Biochemist: The target is a DUF2383 domain-containing protein from a Clostridiales bacterium: MEAIAENKTKRVFAENEAELLNECMKSVLLGMQSLDVVEKVAVGELNAYVKQQMGEYAALSERVSARMKELDVEPEIYGSFKQKWQKKMVKLSIFGDKSNSNIAEKLIKGTNMGITDLTRCLNDNSISVSDETARIAADVLAFFSGSVEALKKFL

The starting design is a 94-residue minibinder: DLRFPLAIFRFILRAFAQFDREIERIERRLERRRRRRRRADDDGDGPDDRDDLDALIRRDERQLRDLRRFAGNFLAFFPDDLEELRREIRRELQ

How does it sit?

Structural biologist: The structures and binding changes here all come from computation, not measurement. On binder helix 1, F4, I8, F11, A15, Q18 and F19 cover a largely hydrophobic target stripe: F81, W85, M89, L92 and F95. Helix 2 adds F70, F74, F77 and F78, with F77 lodged among target M89, S93, K106, K109 and M113. Earlier in that helix, charged residues form salt bridges to the target.

Biochemist: After the first round's swaps, I8L+F77Q, does it bind more or less avidly?

Structural biologist: Far less avidly, by prediction. Binder I8 originally touches target L92, while F77 has its cluster of neighbours and a backbone hydrogen bond to target K109. The variant cannot be placed reliably. Polar glutamine probably replaces the ring poorly, though I8L may contribute.

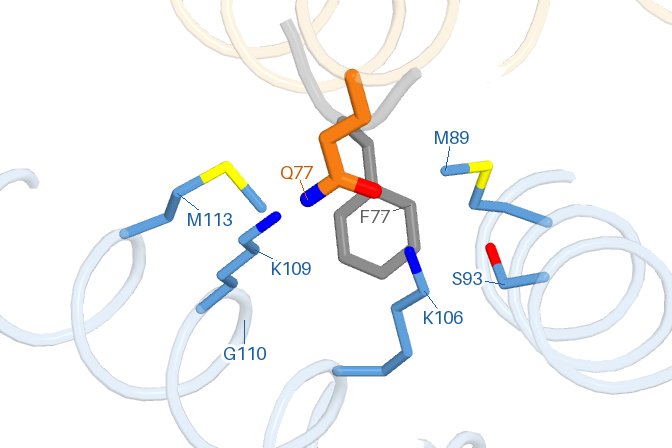
F77Q near target M89, K109 and M113, with the old side chain gray, the new one orange and target residues blue. Each close-up shows one of several predicted models, with close polar atoms joined by dashes; some don't hold up in repeat predictions, and the text doesn't count them.

Biochemist: How does binding shift, if at all, with R59N+R65K?

Structural biologist: It is predicted to shift downward. Binder R59 loses its salt bridge to target E74, and neither new residue keeps a stable contact. R65 only grazes target E19 beforehand, so the lost charge pair seems the likelier cause, although binder R62 also leaves E19.

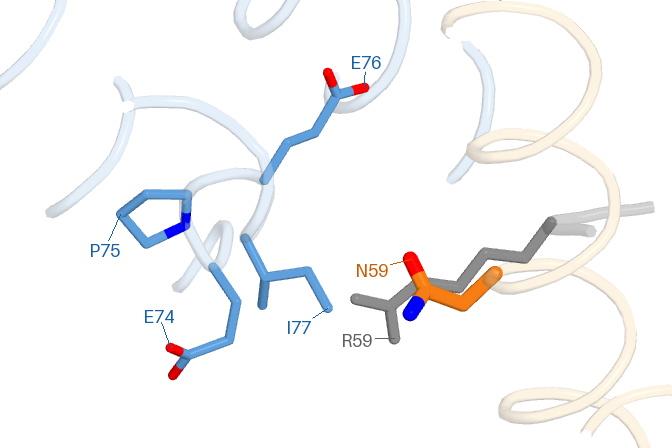
R59N beside target E74, P75, E76 and I77.

Biochemist: Is R58I+F77M going to bind worse?

Structural biologist: Yes, worse, as modelled. Isoleucine cannot reproduce binder R58's salt bridge to target E15, and methionine lacks F77's flat ring. Either could matter, and no dependable arrangement emerges to inspect.

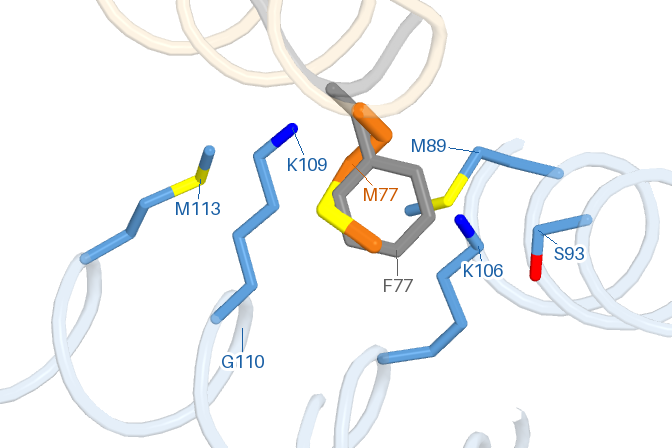
F77M among target M89, S93, K109 and M113.

Biochemist: More or less avid binding after D52Q+F77I?

Structural biologist: Less avid, the prediction suggests. Binder D52 gives up the charge that pairs with target R11, and branched isoleucine may fit F77's site badly. The new contacts are uncertain.

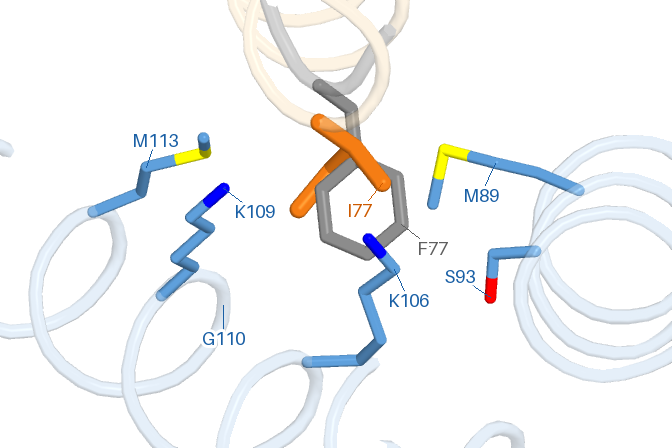
F77I beside target M89, K106 and M113.

Biochemist: Can you tell me how binding shifts with F11N+R62I?

Structural biologist: Predicted binding drops steeply. In the current lead, binder F11 lies against target W85, K88, M89 and L92, and binder R62 against target E19. The variant has no trustworthy placement, but small, polar asparagine would plausibly leave that greasy patch uncovered.

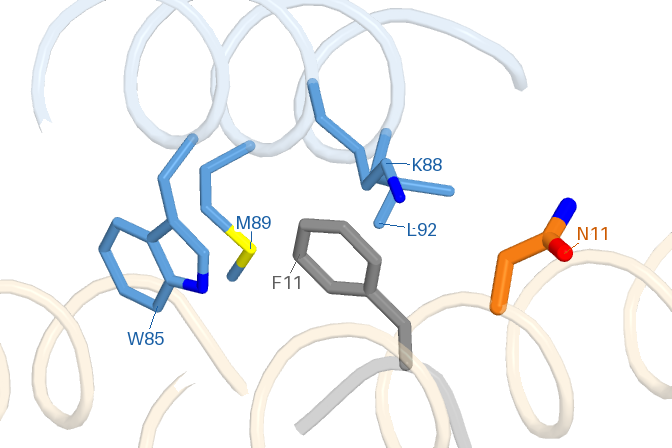
F11N with target W85, K88, M89 and L92.

Biochemist: Will F19Y+F77D bind worse?

Structural biologist: Yes, far worse, by prediction, with no clear docking. Binder F19, which meets target F81 and W85, gains a hydroxyl, and F77 becomes an acid. Despite the nearby target lysines, I suspect F77's site favors nonpolar bulk, since lysine also offers a long hydrocarbon stem.

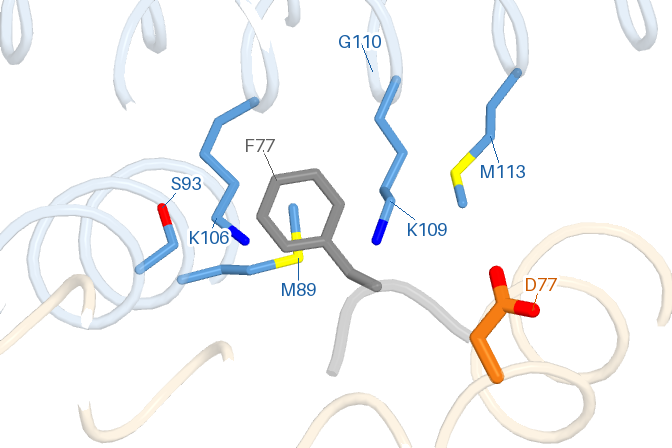
F77D laid onto the earlier design's pose, near target M89, K106 and K109.

Biochemist: After D66H+F77M, is binding more or less avid?

Structural biologist: Much less avid, as computed. Histidine removes the negative charge that pairs binder D66 with target K26 and K82, and the resulting geometry is unresolved. F77M fares less badly alongside R58I, suggesting that D66H is the costlier companion.

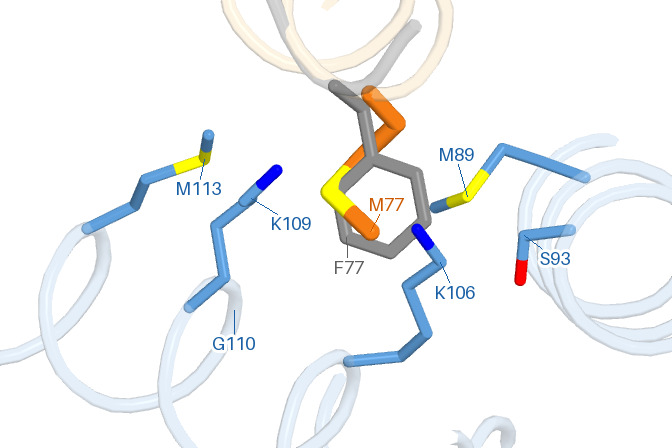
F77M near target S93, K106, K109 and M113.

Biochemist: Which way does binding move, if at all, with I8F+R69K?

Structural biologist: Downward, in the prediction. Binder K69 still touches target D117 but lacks arginine's salt bridges to it and to target E23, perhaps because lysine cannot span both. Binder F8 keeps the contact with target L92, while neighbouring F11 loses target M89, so either swap could be responsible.

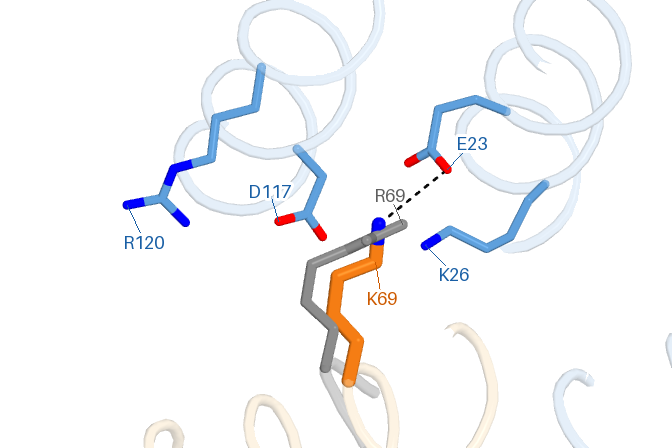
R69K among target E23, K26, D117 and R120.

Biochemist: Is R14A+E84R going to bind worse?

Structural biologist: No, it is predicted to bind better, and it becomes the current lead. Binder position 14 only brushes target W85 before and after, and position 84 has no lasting contact either way. Elsewhere, binder Q63 and L67 gain contacts with target Y78 and F81 respectively, while binder R69 loses its bridge to target E23. The swapped residues' own contacts don't explain the gain.

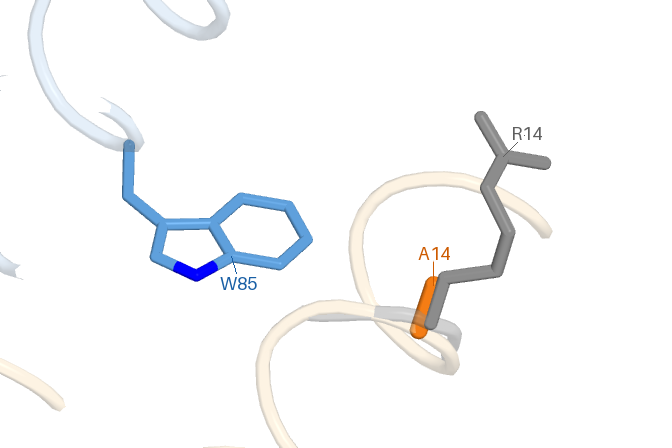
R14A beside target W85.

Biochemist: With F4Y+N73L added, does it bind more or less avidly?

Structural biologist: Less avidly, as modelled. Binder Y4 keeps target F95 and adds G96 and L92, hydrogen bonding to the latter's backbone. Binder L73 keeps target M113 and adds M89, but forfeits asparagine's hydrogen bond to target D117, which binder R69 also stops leaning on. Those losses may outweigh the extra contacts.

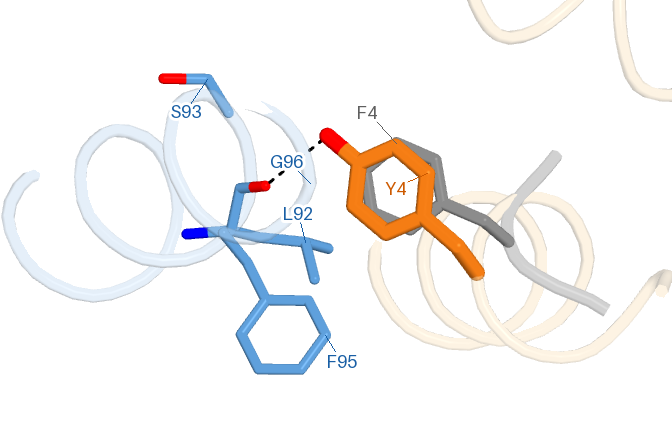
F4Y with target L92, S93, F95 and G96.

Biochemist: How does binding shift with Q18D+F77D?

Structural biologist: Sharply downward, by prediction. Binder Q18 normally rests against target F81 and W85, hydrogen bonding to the tryptophan. No convincing complex emerges, but short, charged aspartates would likely be costly to bury both there and at F77's site.

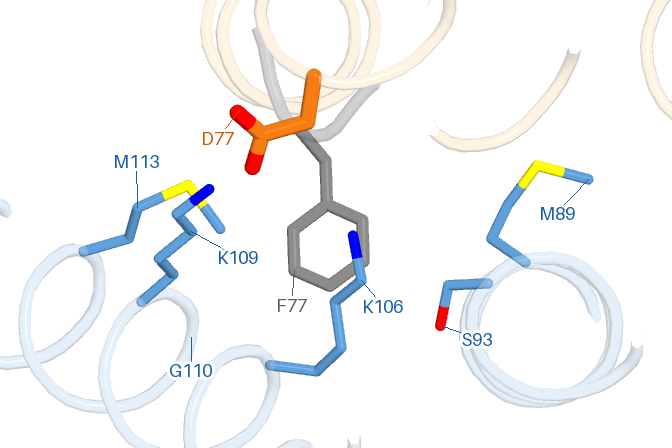
F77D among target M89, K106, K109 and M113.

Biochemist: Does Q63L+F77M bind worse?

Structural biologist: Yes, worse is the prediction. Binder L63 retains the contact with target Y78. Binder M77 keeps most of the ring's neighbours but loses target S93 and the backbone hydrogen bond to K109. Salt bridges also rearrange, with those to target R11 and E19 lost and one to E23 regained. Methionine looks like an incomplete substitute.

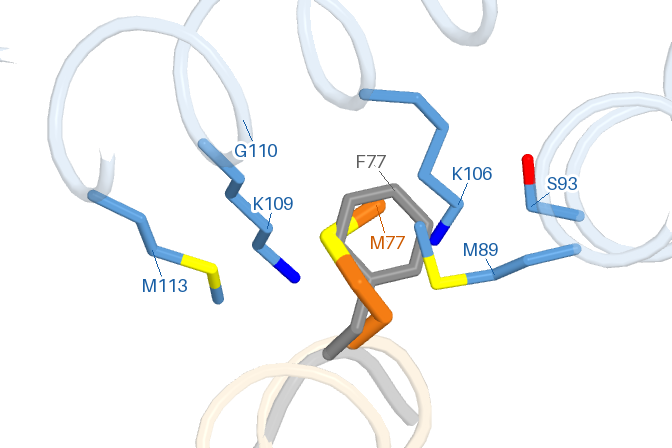
F77M beside target M89, S93 and K109.

Biochemist: More or less avid after A15W+R58H?

Structural biologist: Far less avid, as computed, with no reliable binding mode. Binder A15 sits directly against target W85, where a tryptophan may not fit, and histidine probably cannot sustain binder R58's bridge to target E15.

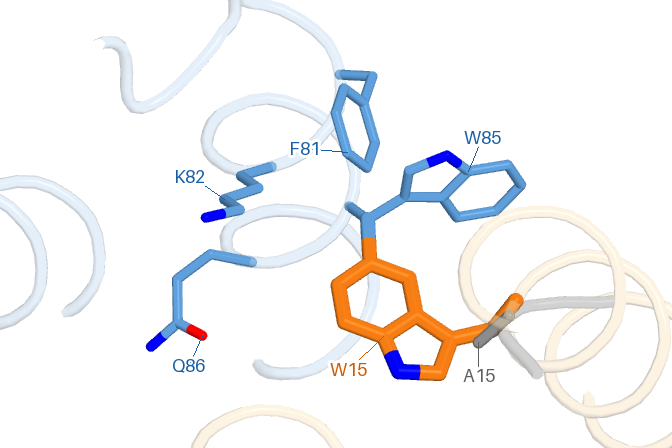
A15W near target F81, K82, W85 and Q86.

Biochemist: What shift, if any, comes with L67F+F78I?

Structural biologist: A predicted downward one. Binder F67 reaches target Y78 as well as F81, but binder I78 loses phenylalanine's hold on target M89 and S93. Binder F77's backbone hydrogen bond goes too, as does Q63's contact. Position 78 may need a large ring to reach across.

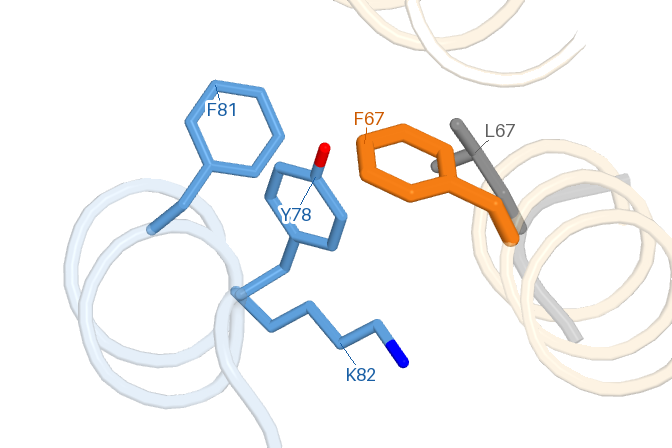
L67F with target Y78, F81 and K82.

Biochemist: Is L75F+F78W going to bind worse?

Structural biologist: No, better, by prediction, so both swaps join the current lead. Binder W78 keeps target M89 and S93 and extends to L92, while binder F75 makes no persistent target contact. Binder E22 gains a hydrogen bond to target Y78, though binder F77 loses target M113. The broader indole plausibly covers more hydrophobic surface, but this round cannot separate the swaps.

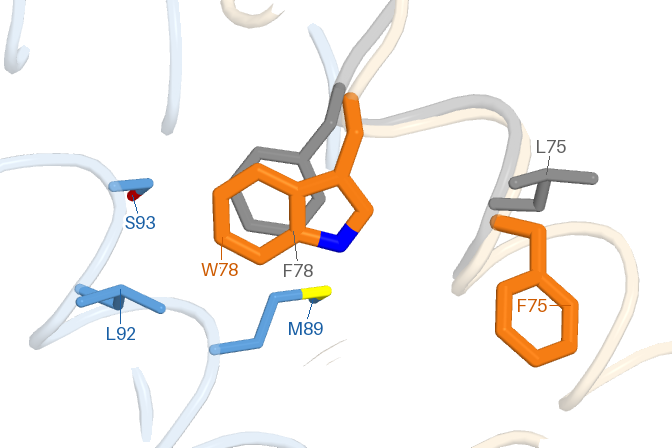
F78W and L75F with target M89, L92 and S93.

Biochemist: After D48E+D52Y, does it bind more or less avidly?

Structural biologist: Less avidly, the modelling suggests. Binder position 48 has no steady partner either way, while Y52 loses aspartate's bridge to target R11. Binder D51's backbone hydrogen bond and A55's contact with that arginine also disappear, so releasing it is the likely cost.

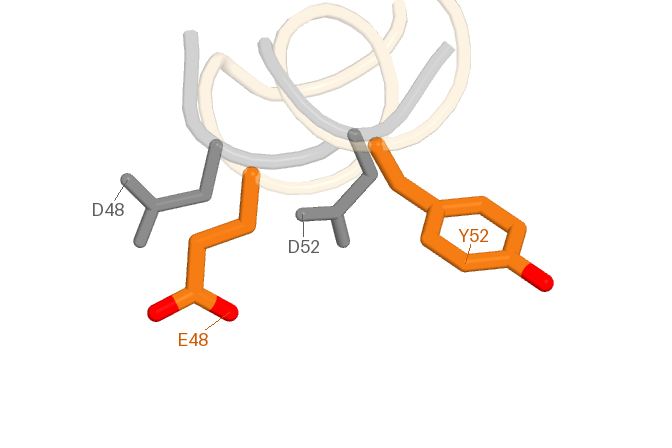
D52Y and D48E, with the old binder laid onto the new pose and no target residue close enough to draw.

Biochemist: Could you tell me how binding shifts with R58K+F77D?

Structural biologist: It is expected to fall a long way. The new contacts cannot be assigned, but lysine preserves the binder's charge opposite target E15, whereas aspartate removes F77's ring. Every pairing with F77D fares very badly, which points toward that swap without isolating it.

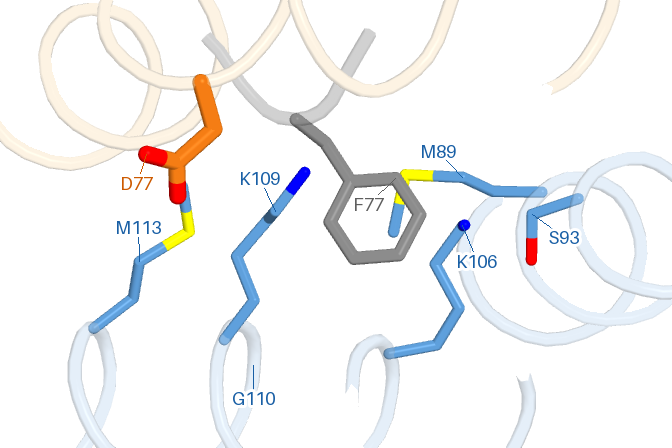
F77D laid onto the earlier design's pose, beside target M89, S93, K106 and K109.

Biochemist: Will D52Y+D81T bind worse?

Structural biologist: Yes, worse, as computed. Binder D52's bridge to target R11 goes, and binder T81 merely skims target K106, with which aspartate forms a salt bridge. Binder E22 and I26 also lose target Y78. Both acids plausibly help secure the edges of the interface.

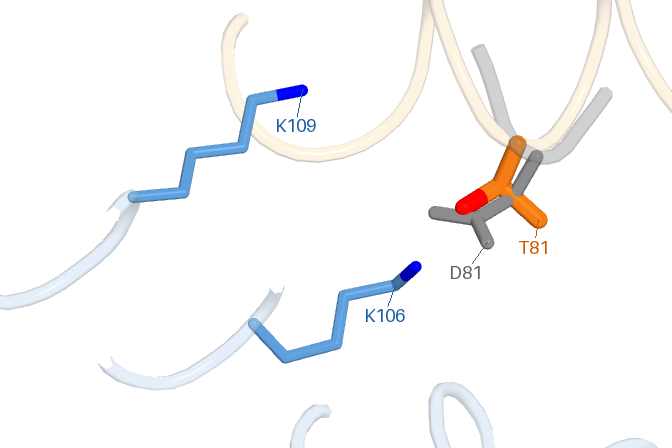
D81T near target K106 and K109.

Biochemist: Which design comes out best overall?

Structural biologist: The one carrying R14A+E84R and L75F+F78W, predicted to bind far better than the start, with a confidently modelled interface: DLRFPLAIFRFILAAFAQFDREIERIERRLERRRRRRRRADDDGDGPDDRDDLDALIRRDERQLRDLRRFAGNFFAFWPDDLERLRREIRRELQ

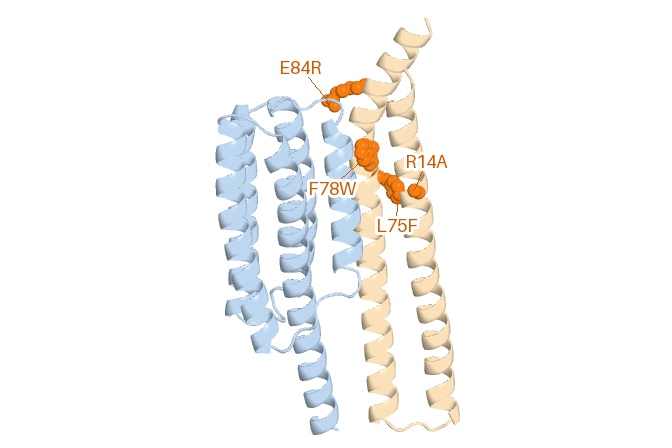
The whole final complex, with the target pale blue, the binder pale orange and side chains that differ from the start as orange spheres.

Biochemist: So what does this target want from a binder?

Structural biologist: The predictions favor aromatic cover over its hydrophobic stripe from F81 to F95, supplied by binder F4, F11, F19, F70, F74, F77 and W78. Every variant replacing F77 falls behind, and tryptophan appears to suit position 78. Against target W85, the best design keeps a small A15 and a hydrogen-bonding Q18. It also carries A14, F75 and R84, whose individual roles are unclear, although R84 ends up paired with target E105.

Around that core, they favor matched polar partners: binder D52 with target R11, R58 with target E15, D66 with target K26 and K82, R69 and N73 with target D117, and D81 with target K106. Because the swaps come in pairs, each preference is an inference. Together they argue against shrinking the core rings or making them polar, crowding position 15, and trading salt bridges or hydrogen bonds for extra hydrophobic contact.